The starting design is a 94-residue minibinder that lays its β-strands against a largely hydrophobic sheet on its target, a DUF1330 domain-containing protein from a Gemmatimonadota bacterium.

Target sequence: MAVYKMIRIRVHDRDRCATYTRAASAALARHGGELLYQNERDAATRILVVRFPDAASSWAHQGDPEVQQALSTARGSFTRDIVALEGGP

Starting binder sequence: MKLKKYKSENSLLIIAKNLEQQKELYKKIGREDIYEEVVKEFGSKDENVVALLSIEKKDDEVLLKVAFFDDEGNEKEFIFEISEEEFEKLKKVN

Structure prediction before any mutation:
Amino acid sequence: MAVYKMIRIRVHDRDRCATYTRAASAALARHGGELLYQNERDAATRILVVRFPDAASSWAHQGDPEVQQALSTARGSFTRDIVALEGGP
Amino acid sequence: MKLKKYKSENSLLIIAKNLEQQKELYKKIGREDIYEEVVKEFGSKDENVVALLSIEKKDDEVLLKVAFFDDEGNEKEFIFEISEEEFEKLKKVN
Repeated sequence: MAVYKMIRIRVHDRDRCATYTRAASAALARHGGELLYQNERDAATRILVVRFPDAASSWAHQGDPEVQQALSTARGSFTRDIVALEGGP
Repeated sequence: MKLKKYKSENSLLIIAKNLEQQKELYKKIGREDIYEEVVKEFGSKDENVVALLSIEKKDDEVLLKVAFFDDEGNEKEFIFEISEEEFEKLKKVN
């Protein structure tokens, strides 16, 4: 069952946040994730929608060591809100 | 109107870029009551809120799930039952 995640990132430090978003984006391919939508607005607030083929893949992406290390390094550079919906194509 | 839409025979995902897109979707399927419930529970005044609409037909039931964030980061989630006719109309909205 597919899992769709919508992520809102409010950026406080562009360079440190960019390091995190690059790592998280690179990890999508490793875990079968697909970026479906990204808003065109200023880097201060970003909205992304990603699709995973199942919940296990979504958890593997979240727990990816490179993603977790990048998240730790970027601590304080952004805030992040996540909602997940199971189902859909 | 150009929607981000992904579909299969029994499912549909729509990414609505703002509240006006949501309103137009619900109006086109005759379900403006859904918009009124979403707006009543809406905790943000930013009309540019992005929302996920996930629809699945399973057995005799079609469920529409709507999710978005308000400006304070609160997750807002709704579940509505819609008819098969309404689901087929949603598949056709451009």

Binder residues Leu13, Ile15, Val50 and Leu52 cover a patch formed by target Tyr4, Met6, Tyr37, Ile47, Val49 and Leu85. Binder Phe69 reaches target Met6, Arg8 and Asp81 to Val83, while binder Ser11 and Glu56 meet the target's tail, Gly87 to Pro89. All structures and outcomes here are computed, and experiments might show something different.

## Mutant 1: positions 13 and 17

Two binder substitutions come together, leucine 13 to arginine and lysine 17 to valine. The leucine touches target Tyr4 and Pro89, and the lysine target Tyr37. Predicted affinity falls, so the starting design remains the parent sequence. Arg13 trades target Pro89 for a hydrogen bond to the target's Gly87 backbone, while Val17 keeps the lysine's partner. A charge may suit this nonpolar site poorly, but neither substitution is isolated.

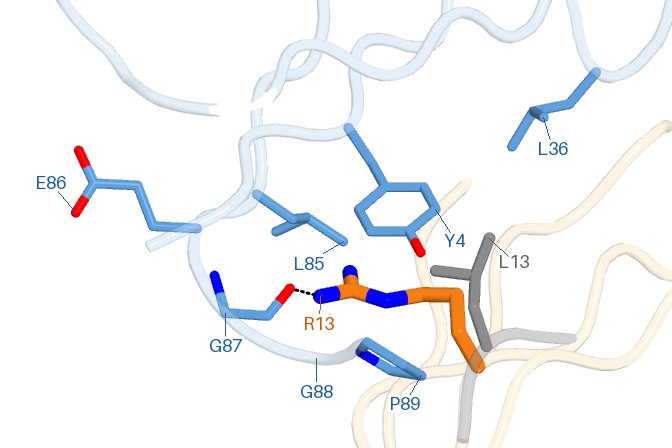
Leucine 13 to arginine near target Tyr4, Gly87 and Pro89, with the old side chain gray, the new one orange and target residues blue. Here and below, any dashes link polar atoms that lie close in one sampled model; the text counts only contacts that most of the models share.

## Mutant 2: position 75

The binder's glutamate 75, which rests on target Val83, changes to methionine. The substitution is predicted to be tolerated, without gain, and is not kept. Met75 touches the same valine, so added hydrophobicity seems to offer little here.

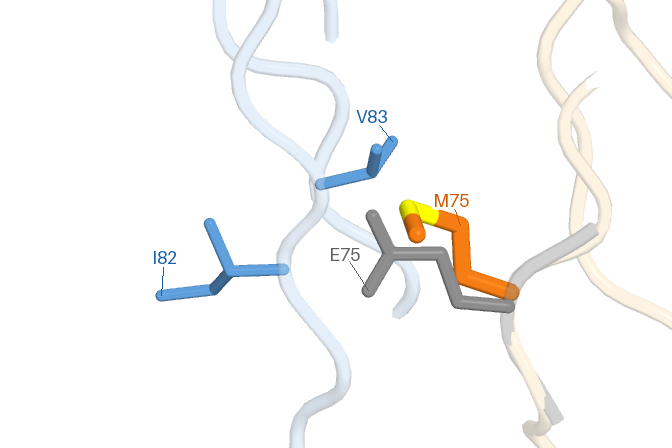
Glutamate 75 to methionine, beside target Ile82 and Val83.

## Mutant 3: position 75

Changing glutamate 75 to glutamine removes the binder's charge beside target Val83. Predicted affinity holds steady, and the parent sequence stands. Gln75 preserves the contact, which apparently does not depend on charge.

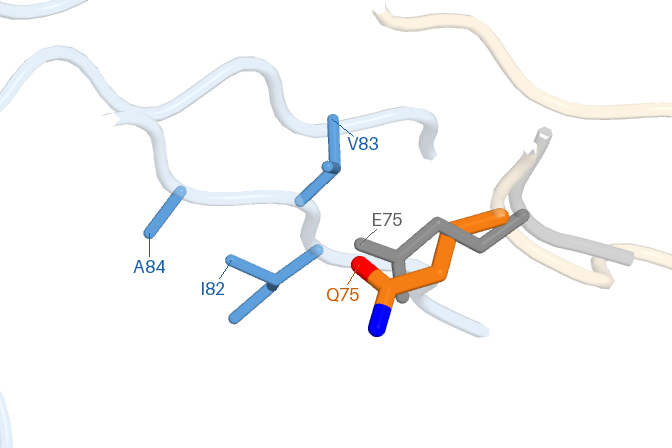
Glutamate 75 to glutamine, with target Ile82, Val83 and Ala84.

## Mutant 4: position 69

The substitution phenylalanine 69 to leucine removes a binder ring lying against target Met6, Arg8, Asp81, Ile82 and Val83. This mutant is a better predicted binder and becomes the parent sequence. Leu69 retains all those partners, while binder Leu52 gains target Tyr4 and binder Lys65 gains target Leu85. The smaller side chain may let the two sheets settle together more comfortably.

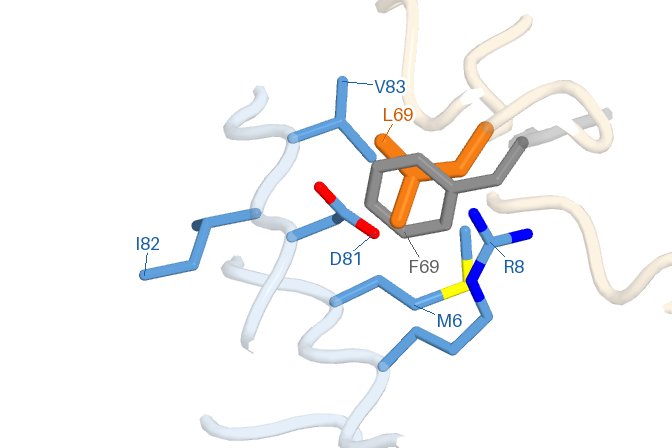
Phenylalanine 69 to leucine, among target Met6, Arg8, Asp81, Ile82 and Val83.

## Mutant 5: position 75

Glutamate 75 to glutamine recurs in the Leu69 binder, where the glutamate still touches target Val83. Predicted affinity is essentially unchanged, and glutamate stays. Gln75 now also reaches target Ile82 and hydrogen bonds to its backbone. The new bond may merely replace one with water.

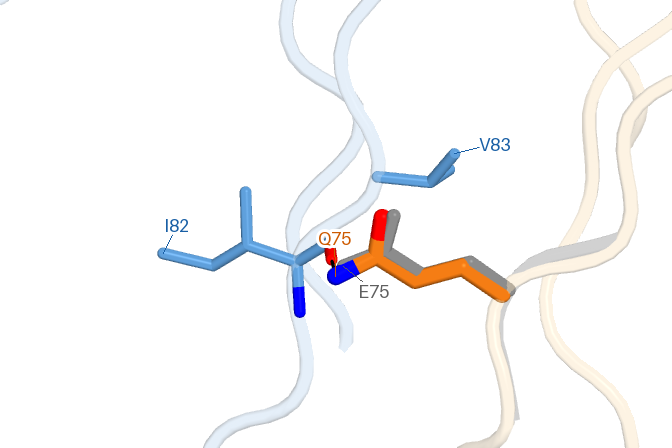
Glutamate 75 to glutamine, next to target Ile82 and Val83.

## Mutant 6: position 13

Leucine 13 to phenylalanine enlarges the binder side chain that meets target Tyr4 and Pro89. The ring is predicted to be tolerated but is not carried forward. It adds target Leu36 and Val49 to its partners, while binder Leu52 loses target Leu85, so gain and loss may cancel.

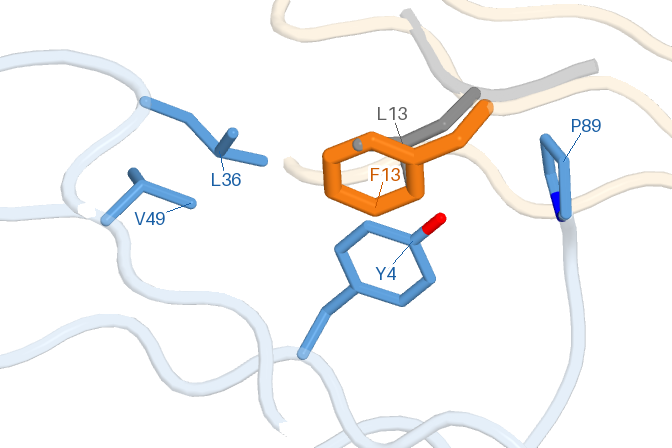
Leucine 13 to phenylalanine, with target Tyr4, Leu36, Val49 and Pro89.

## Mutant 7: position 71

Aspartate 71 to tyrosine alters a binder loop residue whose backbone hydrogen bonds to target Arg10. Predicted affinity scarcely moves, leaving the parent sequence in place. Tyr71 bonds to both target Arg8 and Arg10, again through its backbone, which may be why the side chain matters little.

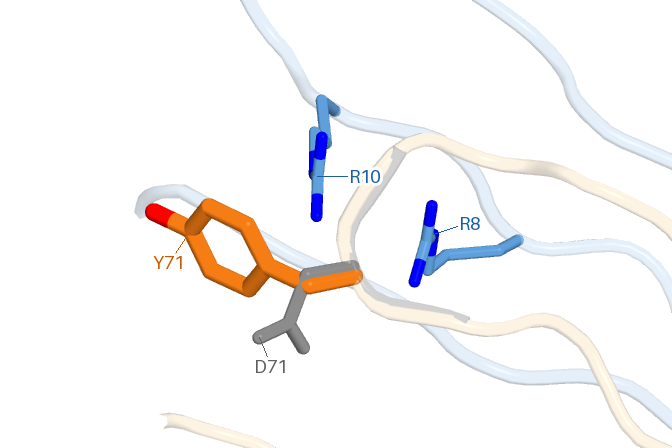
Aspartate 71 to tyrosine, near target Arg8 and Arg10.

## Mutant 8: positions 12 and 69

This binder combines leucine 12 to glutamate with leucine 69 to tyrosine. Leu12 only grazes target Pro89, whereas Leu69 contacts target Met6, Arg8 and Asp81 to Val83. The pair is predicted to be damaging and is dropped. Glu12 remains peripheral. Tyr69 hydrogen bonds to the backbone of target Arg8 but loses target Ile82, and binder Glu56 lets go of the target's tail. The bulky ring may fit poorly, although the new charge could also contribute.

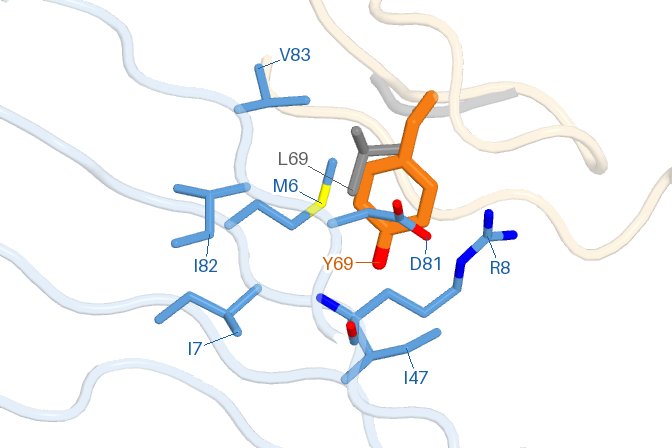
Leucine 69 to tyrosine, with target Met6, Arg8 and Asp81 to Val83.

## Mutant 9: positions 13 and 49

Leucine 13 to phenylalanine is now paired with valine 49 to asparagine. Binder Leu13 touches target Tyr4 and Pro89, while the binder's own Val49 sits in a loop without lasting target contact. The mutant is neither a better nor a poorer predicted binder and is set aside. Phe13 meets target Tyr4, Leu36 and Val49 but not Pro89, and binder Asn49 finds no steady partner. Binder Leu52 again loses target Leu85, suggesting another even trade.

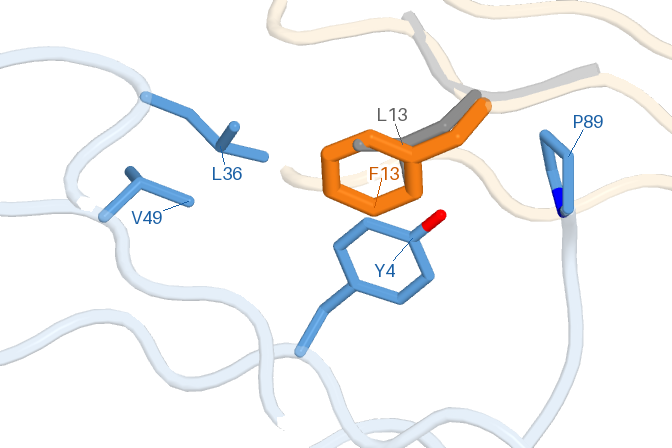
Leucine 13 to phenylalanine, amid target Tyr4, Leu36, Val49 and Pro89.

## Mutant 10: positions 15 and 70

The binder substitutions are isoleucine 15 to leucine and aspartate 70 to glycine. Ile15 lies against target Tyr37 and Val49, and the Asp70 backbone hydrogen bonds to target Arg8. Predicted affinity falls sharply, and neither is kept. Both positions retain their contacts, and although binder Leu52 loses target Tyr4, the contacts hardly explain so large a fall. Losing a β-branched residue or introducing a flexible glycine could each unsettle a strand.

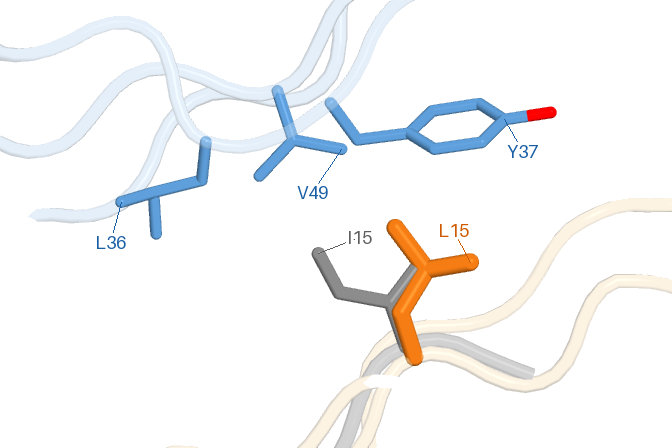
Isoleucine 15 to leucine, beside target Leu36, Tyr37 and Val49.

## Mutant 11: position 13

Leucine 13 to tyrosine places a phenol where the binder touches target Tyr4 and Pro89. The result is a much poorer predicted binder, so leucine stays. Tyr13 keeps target Tyr4 but leaves target Pro89 and hydrogen bonds to the target's Gly87 backbone. Binder Ser11 loses the tail, and binder Lys65 loses target Leu85. Since phenylalanine is tolerated, the hydroxyl is the likely cause, perhaps because satisfying it displaces the tail. The arginine of mutant 1 bonds to the same backbone.

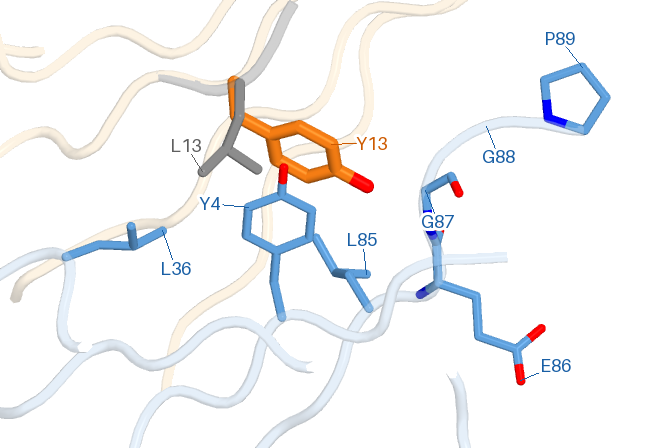
Leucine 13 to tyrosine, with target Tyr4 and Gly87 to Pro89.

## Mutant 12: position 15

Isoleucine 15 to methionine puts an unbranched side chain at the binder's contact with target Tyr37 and Val49. It is predicted to be severely damaging and is discarded. Met15 keeps both partners, but binder Lys17 loses target Tyr37 and binder Leu52 loses target Tyr4. Hydrophobicity alone seems insufficient. The site probably favors isoleucine's rigid, β-branched shape, which would also fit mutant 10.

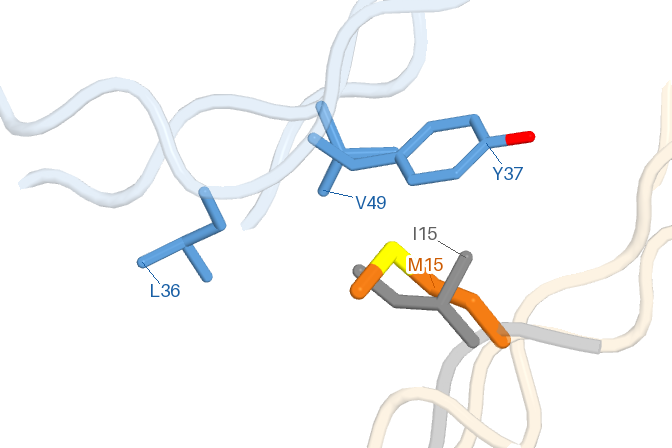
Isoleucine 15 to methionine, against target Leu36, Tyr37 and Val49.

## Mutant 13: position 69

Leucine 69 to tyrosine now appears alone, at the binder's contact with target Met6, Arg8 and Asp81 to Val83. Predicted affinity falls, and leucine is retained. As in mutant 8, tyrosine bonds to the backbone of target Arg8 and loses target Ile82, so it needs no help from binder Glu12 to do harm. With phenylalanine also trailing leucine, this site appears to prefer a compact aliphatic group.

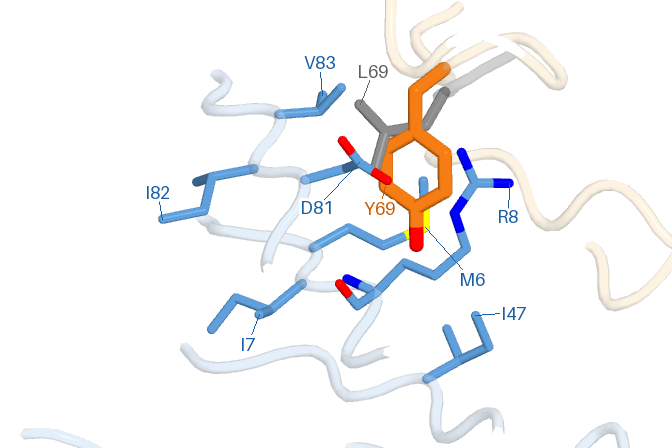
Leucine 69 to tyrosine, near target Met6, Arg8, Ile82 and Val83.

## Mutant 14: position 52

Leucine 52 to glycine deletes a binder side chain touching target Tyr4, Met6, Val49 and Leu85. Predicted affinity falls steeply, and the mutant is rejected. The binder can no longer be placed reliably on the target, so new contacts cannot be described. Glycine probably leaves a central cavity and loosens its strand.

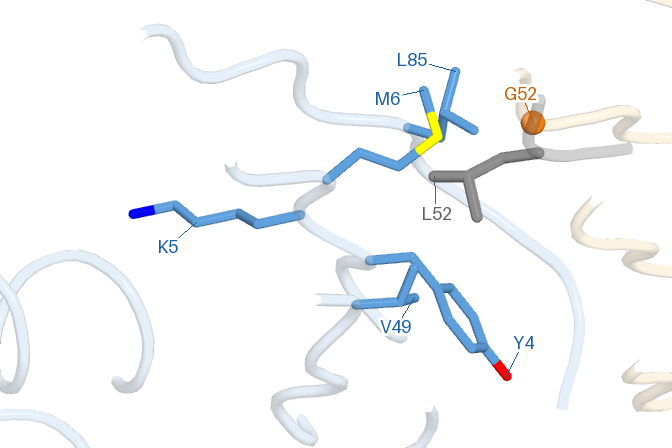
Leucine 52 to glycine, with target Tyr4, Met6, Val49 and Leu85.

## Mutant 15: positions 11 and 56

Serine 11 to histidine accompanies glutamate 56 to histidine. Binder Ser11 touches target Gly88 and Pro89, while binder Glu56 meets target Gly87 and Gly88, hydrogen bonding to the latter's backbone. This is a poorer predicted binder, and the parent sequence stands. His11 bonds to target Tyr4 and touches both glycines, whereas His56 touches only target Gly88, without the bond. Other losses include binder Lys65's bond to the backbone of target Glu86. Either ring, or both, may disturb the tail.

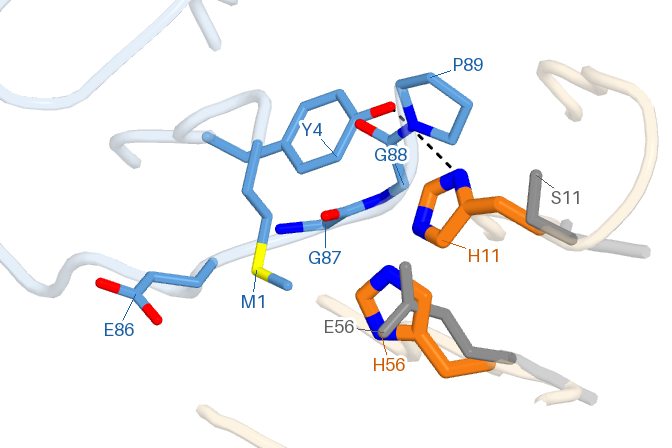
Serine 11 to histidine and glutamate 56 to histidine, near target Tyr4 and Glu86 to Pro89.

## Mutant 16: position 68

Phenylalanine 68 to leucine changes a binder residue that only brushes target Met6 and Val83. The substitution is predicted to be damaging and is not adopted. Leu68 is equally marginal, but neighboring Leu69 loses target Asp81, Ile82 and Val83. New contacts, including a salt bridge from binder Asp71 to target Arg41, do not compensate. The phenylalanine may act indirectly, holding its strand in position.

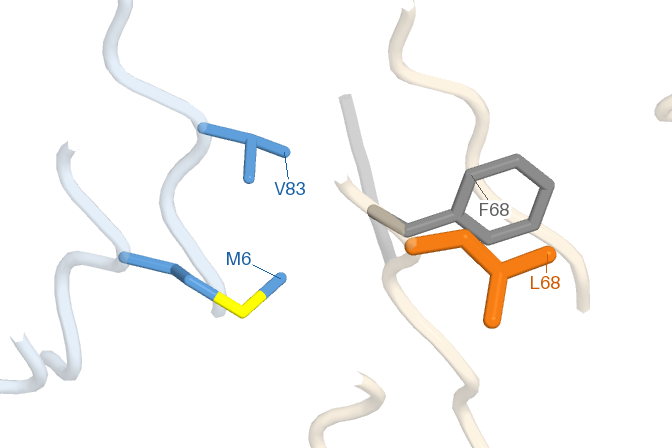
Phenylalanine 68 to leucine, with target Met6 and Val83.

## Mutant 17: positions 11 and 50

Serine 11 to isoleucine and valine 50 to phenylalanine both add bulk to the binder. The serine touches target Gly88 and Pro89, and the valine target Met6 and Ile47. Together they give a far poorer predicted binder and are dropped. No dependable arrangement of the complex emerges. Crowding is plausible at either site, but the effects cannot be separated.

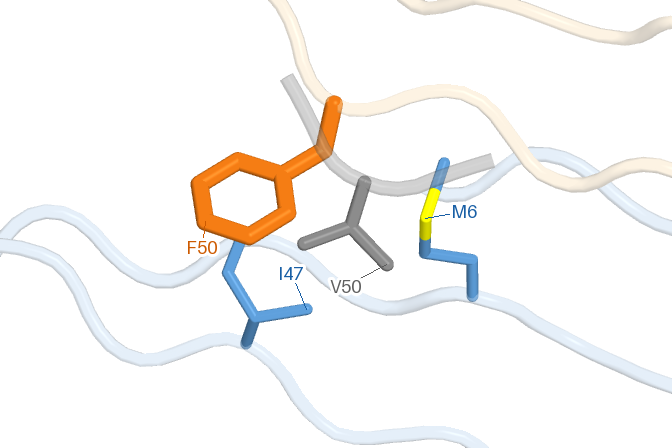
Valine 50 to phenylalanine, beside target Met6 and Ile47.

## Mutant 18: positions 12 and 54

Leucine 12 to isoleucine comes with serine 54 to leucine. Binder Leu12 skims target Pro89, and binder Ser54 hydrogen bonds to the backbone of target Gly87 and Gly88. Predicted affinity rises, and both substitutions enter the parent sequence. Ile12 stays peripheral, while Leu54 exchanges the hydrogen bonds for packing against target Leu85 and Gly87. Burial of nonpolar surface may explain the gain, though isoleucine's preference for strands could contribute. Some contacts lapse, including binder Leu52 with target Tyr4, so that contact appears dispensable.

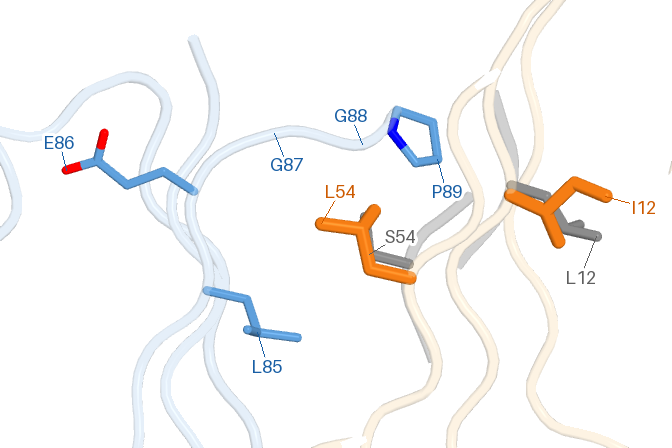
Serine 54 to leucine and leucine 12 to isoleucine, along target Leu85 to Pro89.

## The resulting design

Mutant 18 is the best design overall and a far better predicted binder than the start. It carries leucine 12 to isoleucine, serine 54 to leucine and phenylalanine 69 to leucine, and its interface is modelled with confidence.

Final binder sequence: MKLKKYKSENSILIIAKNLEQQKELYKKIGREDIYEEVVKEFGSKDENVVALLLIEKKDDEVLLKVAFLDDEGNEKEFIFEISEEEFEKLKKVN

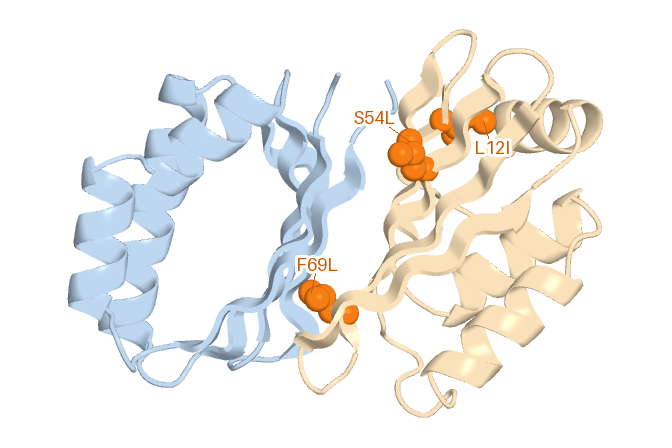
The whole final complex, with the target pale blue, the binder pale orange and side chains that differ from the start as orange spheres.

The predictions favor a binder sheet bearing medium-sized aliphatic side chains. Binder Leu52 covers target Met6, Val49 and Leu85, with binder Val50 alongside. Binder Ile15 suits target Tyr37 and Val49, and binder Leu69 spans target Met6, Arg8 and Asp81 to Val83, apparently supported by its neighbor Phe68. Toward the target's tail, binder position 13 accepts leucine or phenylalanine, and binder Leu54 and Ile12 are favored as a pair. Binder positions 71 and 75 tolerate the replacements tried without benefiting.

In the binder, the predictions argue against glycine at 52, methionine at 15, tyrosine at 13, leucine at 68 and aromatic rings at 69. Arginine at 13, leucine at 15, glycine at 70, histidine at 56 and bulk at 11 or 50 are suspect, though seen only in pairs. An added hydrogen bond does not reliably raise predicted affinity for this target, which appears to favor nonpolar side chains of well-matched shape on firmly supported strands.